Designing a nanobody against a Lactobacillus peptidase C39-like domain-containing protein

Target sequence: MNGHKYYFAANSHMLKGVQKVGKSSYLLSKSGKLQTGLKKYGRCWYFGNKQGKLQTGLKKVKKSTYNYFSPKTFRKYFKNVNTKKAYYWVSKKSGKVTGIRLNAAPIGQRPLVTGCKIVAATMMINYAGKKINKYQAAAATPRSSNPKLGFIGNPYSWSGTWIAPSGLARLVQKYLGRYKIMTGASLSALKKQVFSGHPVVTWVSWVDNFPNHALLLTGYNKSRIYYNDPWTGKKSSMTSSTFWNHYARLTWLGGNHRALSY

Starting nanobody, numbered sequentially along the chain like the target: EVQLVESGGGLVQAGGSLGLSCSASGLTVSNYFNGWYRQAPGKQREFVARIVSESITYYADTVKGRFTISRDNAKNTVYLQMNSLKPEDTAVYYCSSDNVDTGRYWGQGTLVTVSS

All structures and changes in binding described here are computed predictions, not measurements.

In which direction does the pair F33W and D101K push predicted binding? Downward, and the mutant has no reliable modelled pose. In the parent sequence, the binder's F33 in CDR1 lies against target T161, P211, N212, W252 and L253, while D101 in CDR3 forms a salt bridge with target R258. Tryptophan may crowd the first site and lysine may repel the arginine, but their effects cannot be separated.

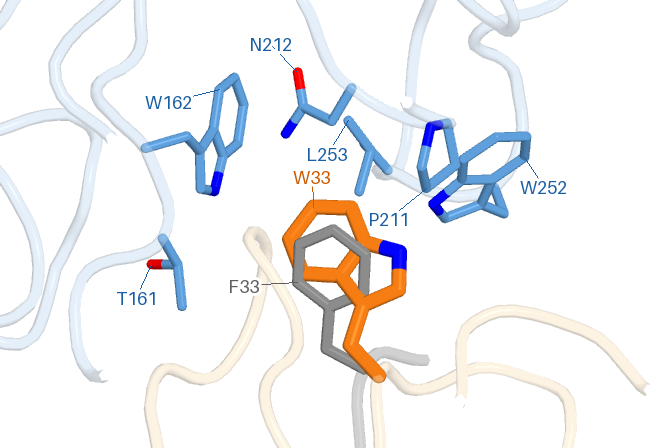
F33W near target T161, W162, P211, N212, W252 and L253, with the old side chain gray, the new one orange and the target's residues blue. The close-ups each come from a single predicted structure, whose polar contacts are dashed; the text counts only contacts that most of the models share.

Is complex formation predicted to be favoured or disfavoured by Y58R? Favoured, so this mutant becomes the parent sequence. Both residues at this CDR2 position rest against target W158. Arginine can lay its positive charge over an aromatic ring, which might help, though the contacts alone do not explain the gain.

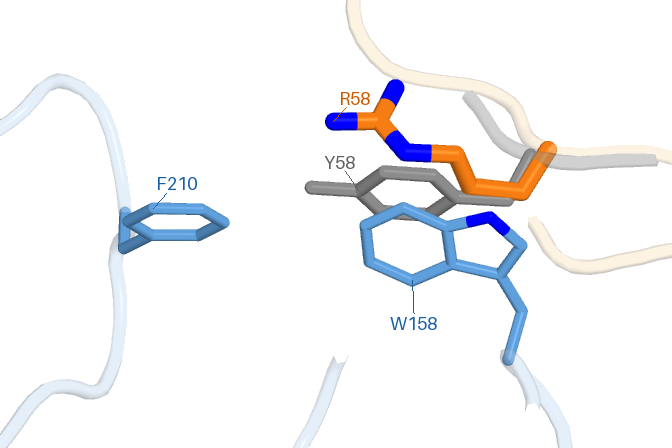
Y58R beside target W158 and F210.

Does V100M favour modelled binding or disfavour it? It favours it strongly, and joins Y58R in the parent sequence. Valine at this CDR3 position touches target W162, L253 and R258. Methionine keeps those neighbours and also reaches A164 and W203, suggesting that its longer, flexible side chain fills a hydrophobic recess that valine leaves partly empty.

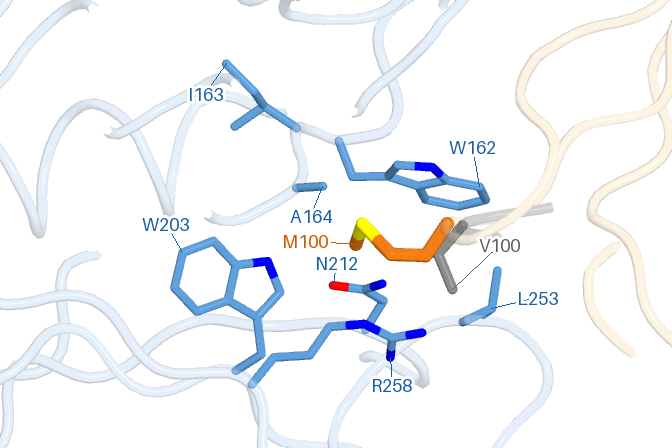
V100M among target W162, I163, A164, W203, N212, L253 and R258.

Judge the R104L mutant: does predicted binding drop? Yes, steeply, and no dependable pose emerges. The binder's R104 in CDR3 lies along target I152, hydrogen-bonds to the backbone of S159, and makes a backbone-to-backbone hydrogen bond with S145. Leucine offers a nonpolar surface but no side-chain hydrogen bond, a likely reason for the loss.

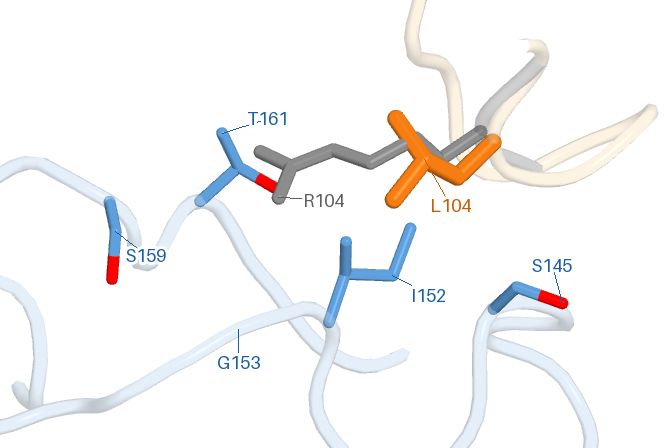
R104L laid onto the parent's pose, near target S145, I152, G153, S159 and T161.

Does modelled binding survive F33Y intact? Yes, it is about the same, and the parent sequence keeps phenylalanine. Tyrosine retains contact with target W162 and L253 but loses P211 and W252, while the binder's I56 picks up P211. The added hydroxyl seems tolerated without bringing a benefit here.

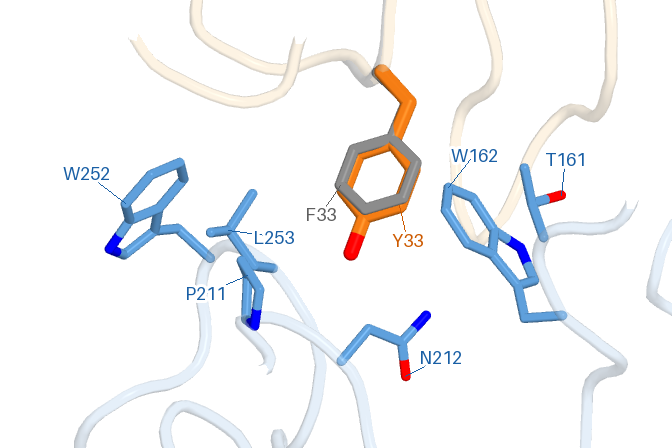
F33Y near target T161, W162, P211, N212, W252 and L253.

Which way do Y32V and G103L together push predicted binding? Sharply downward, leaving the pose uncertain. The binder's Y32 in CDR1 only grazes target W252, and G103 in CDR3 brushes S145, P147 and I152. Leucine may not fit where glycine does, but this mutant alone cannot show which substitution is responsible.

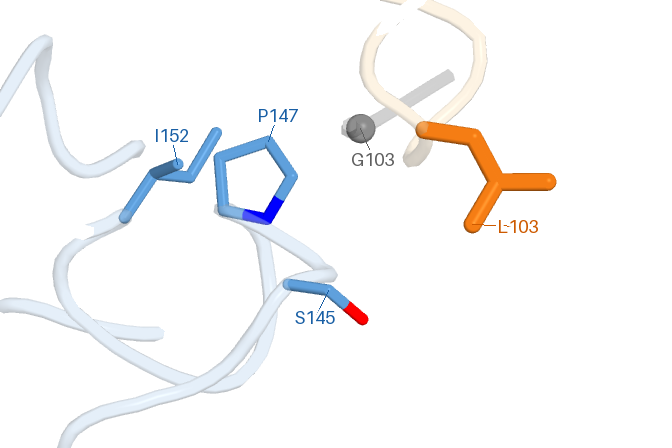
G103L beside target S145, P147 and I152.

Is the modelled complex favoured or disfavoured by N99T? Strongly disfavoured, with no trustworthy pose. N99 in CDR3 has only marginal contact with target P147, W162 and W252, too little to explain the result. Perhaps it helps shape the loop that presents the binder's M100 and D101, and threonine, branched close to the backbone, disturbs that shape.

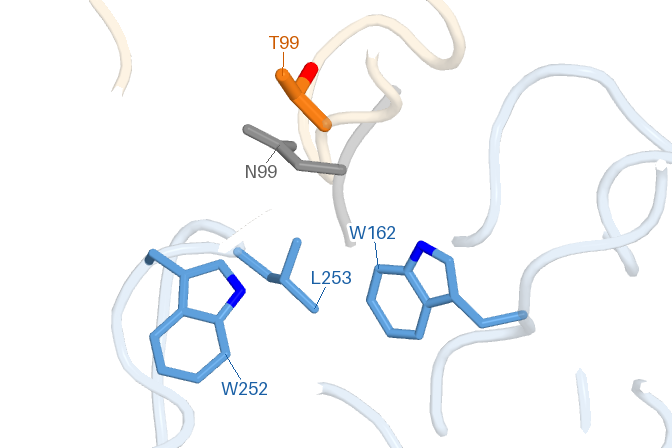
N99T near target W162, W252 and L253.

Does R104W favour predicted binding or disfavour it? It disfavours it heavily, and the model cannot place the binder reliably. Tryptophan could in principle cover target I152, but its rigid ring is unlikely to reproduce arginine's reach to the S159 backbone. Taken with R104L, this suggests that hydrophobic bulk cannot replace a long, flexible hydrogen-bond donor here.

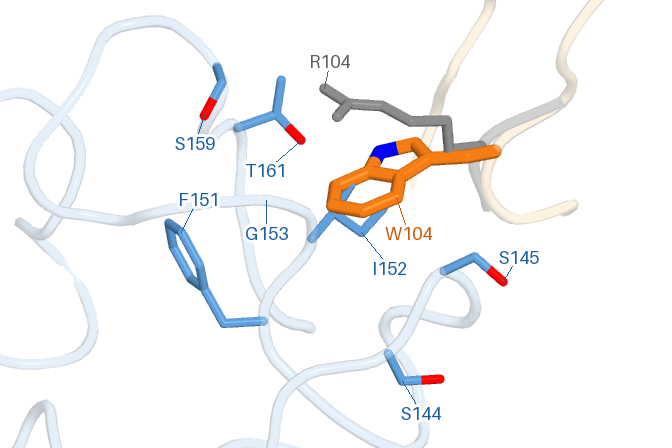
R104W laid onto the parent's pose, near target S144, S145, F151, I152, G153, S159 and T161.

Judge the mutant combining Y32T and F33Y: does computed binding drop? No, it climbs, and both substitutions enter the parent sequence. Binder position 32 trades a faint contact with target W252 for one with L253. Y33 gives up W252 but keeps W162, P211 and L253, adds T161, and hydrogen-bonds to the backbone of N212. The binder's R50 in CDR2 also comes to rest against T161. Since F33Y alone is neutral, the smaller neighbour may let the tyrosine settle into place, although Y32T is not tested by itself.

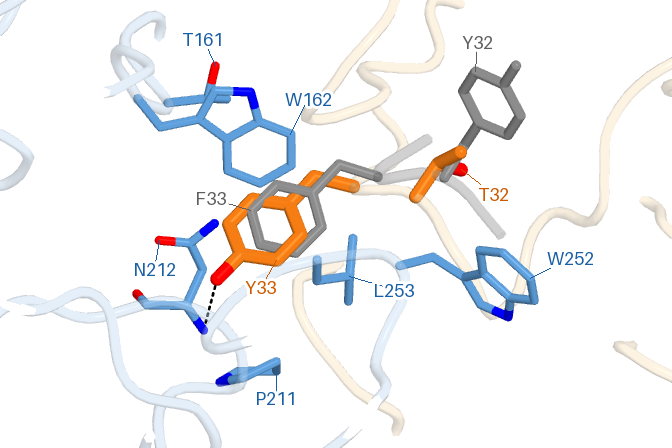
F33Y and Y32T near target T161, W162, P211, N212, W252 and L253.

Does predicted binding come through D101F intact? No, it weakens greatly. The salt bridge to target R258 gives way to a contact with G254. Elsewhere, the binder's R50 gains contact with target S159, while its N31 loses W252. An aromatic ring against glycine appears a poor exchange for a charge pair.

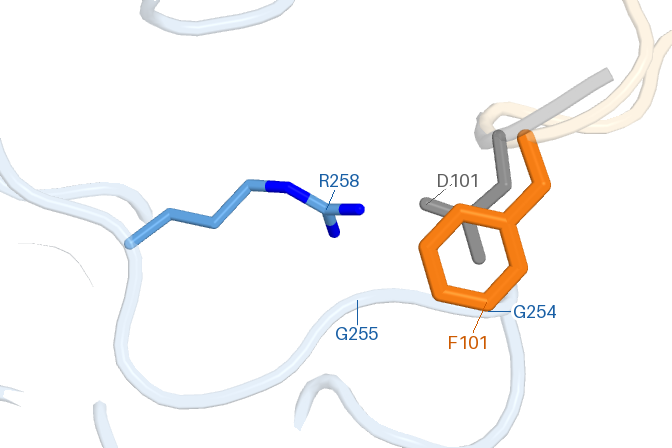
D101F beside target G254, G255 and R258.

In which direction do T32Q and Y33H push modelled binding? Far downward. Glutamine skims target L253 just as threonine does. Histidine keeps only W162, losing T161, P211, L253 and the hydrogen bond to N212. Those losses point toward the smaller, more polar ring, but a contribution from glutamine cannot be excluded.

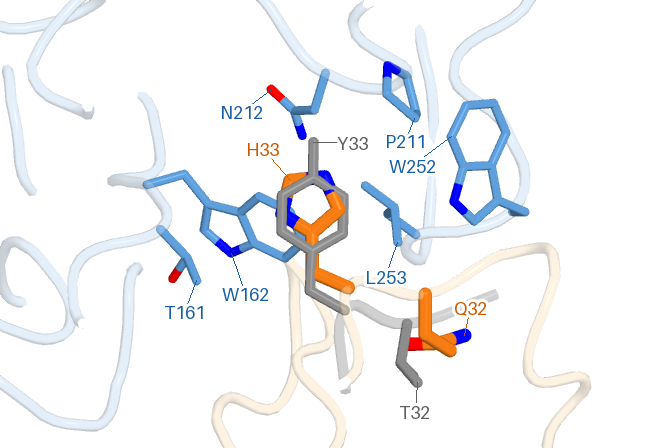
Y33H and T32Q near target T161, W162, P211, N212, W252 and L253.

Is complex formation predicted to be favoured or disfavoured by N31R with D101T? Disfavoured. In CDR1, arginine lies against target W252 as asparagine does, while T101 loses the R258 salt bridge and merely brushes P147 and K148. The binder's R50 exchanges its packing against target T161 for hydrogen bonds to T161 and the G160 backbone. Its R104 also bonds to T161, and its M100 loses A164. The missing salt bridge is a plausible cause, in line with D101F, though N31R may contribute.

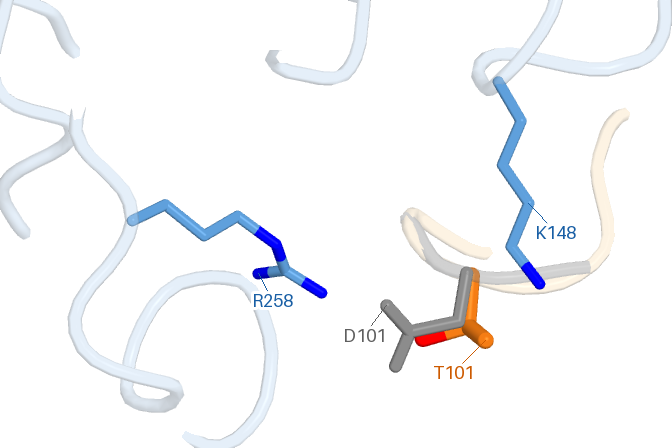
D101T near target K148 and R258.

Does S30N favour predicted binding or disfavour it? Neither, it seems, and the parent sequence keeps serine. Both small polar residues make only glancing contact with target L253, so this CDR1 position probably lies at the rim of the interface.

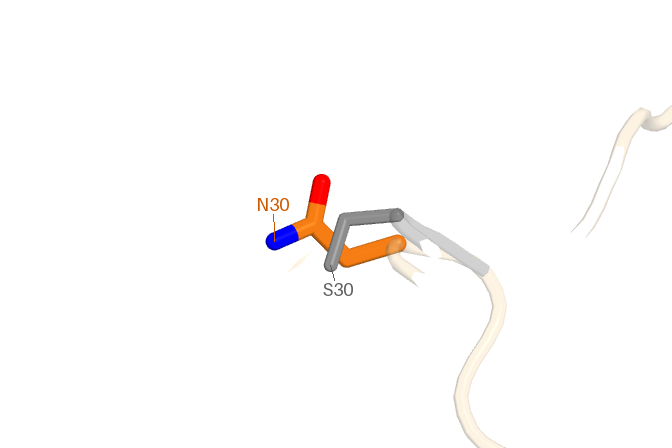
S30N, with no target residue close enough to be drawn.

Judge R104L again, now in the parent sequence carrying T32 and Y33: does modelled binding drop? Yes, severely, and again without a reliable pose. R104 still links to target S145, I152 and S159 in this parent, and the changes in CDR1 apparently cannot make up for its removal.

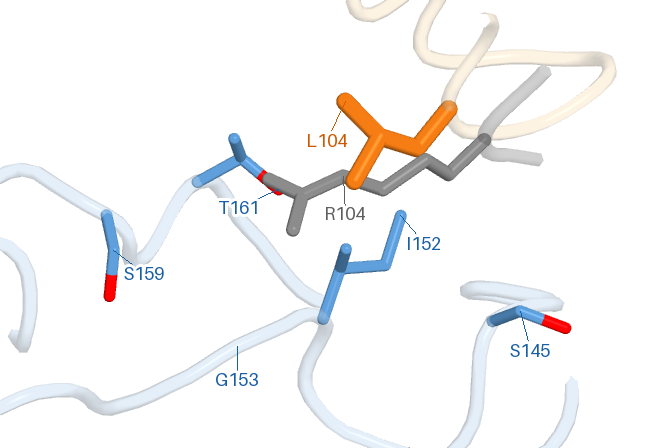
R104L near target S145, I152, G153, S159 and T161.

Does computed binding survive Y33G intact? No, it falls a long way. Glycine leaves only a trace of contact with target W162, and the ring's other contacts and the N212 hydrogen bond disappear. The binder also loses hydrogen bonds from R50 to the target's W158 backbone and from D98 to target T161. The ring therefore seems to support neighbouring interactions as well as its own.

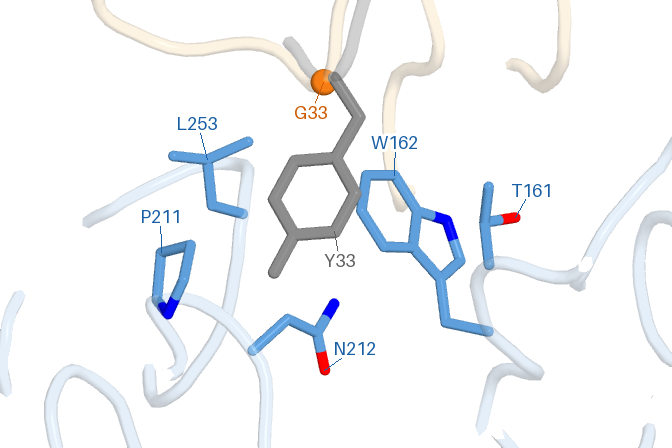
Y33G near target T161, W162, P211, N212 and L253.

Which way does G103L alone push predicted binding? Steeply downward, with no credible pose. Glycine sits close to target S145, P147 and I152, where a side chain may clash or force a different backbone shape beside the binder's R104. This substitution could by itself account for the earlier loss with Y32V and G103L, leaving the effect of Y32V unknown.

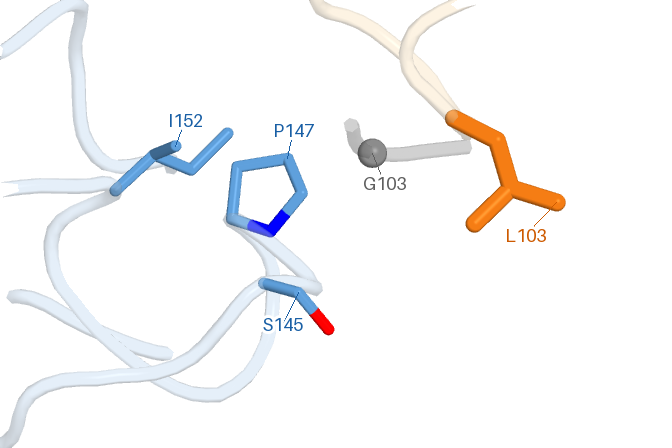
G103L beside target S145, P147 and I152.

The best design carries Y32T, F33Y, Y58R and V100M. It is predicted to bind far better than the starting nanobody, and its interface is modelled with confidence.

Final sequence: EVQLVESGGGLVQAGGSLGLSCSASGLTVSNTYNGWYRQAPGKQREFVARIVSESITRYADTVKGRFTISRDNAKNTVYLQMNSLKPEDTAVYYCSSDNMDTGRYWGQGTLVTVSS

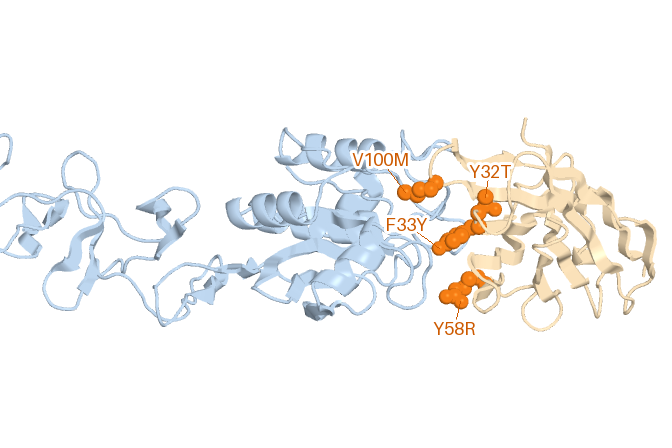
The whole final complex, with the target pale blue, the binder pale orange and the side chains that differ from the start as orange spheres.

Against this target, the predictions favour a binder that fills hydrophobic sites and offers polar partners to the surrounding loops. Position 100 does best with a long, flexible nonpolar side chain, methionine, reaching target W162, A164 and W203. Position 33 suits a six-membered aromatic ring near target W162, P211 and L253, preferably tyrosine paired with threonine at 32 so that it can bond to the N212 backbone. Position 101 calls for a negative charge opposite target R258, position 104 for arginine reaching across I152 to the S159 backbone, and position 58 for arginine over tyrosine against W158. The binder's Y37, F47, R50, V52 and D98 also contact the target in the final model, but their preferences are untested.

The predictions argue against removing the ring at 33, giving up the charge at 101, or putting hydrophobic residues at 104. They also favour keeping N99 and G103, whose light contacts understate how much modelled binding suffers when they change.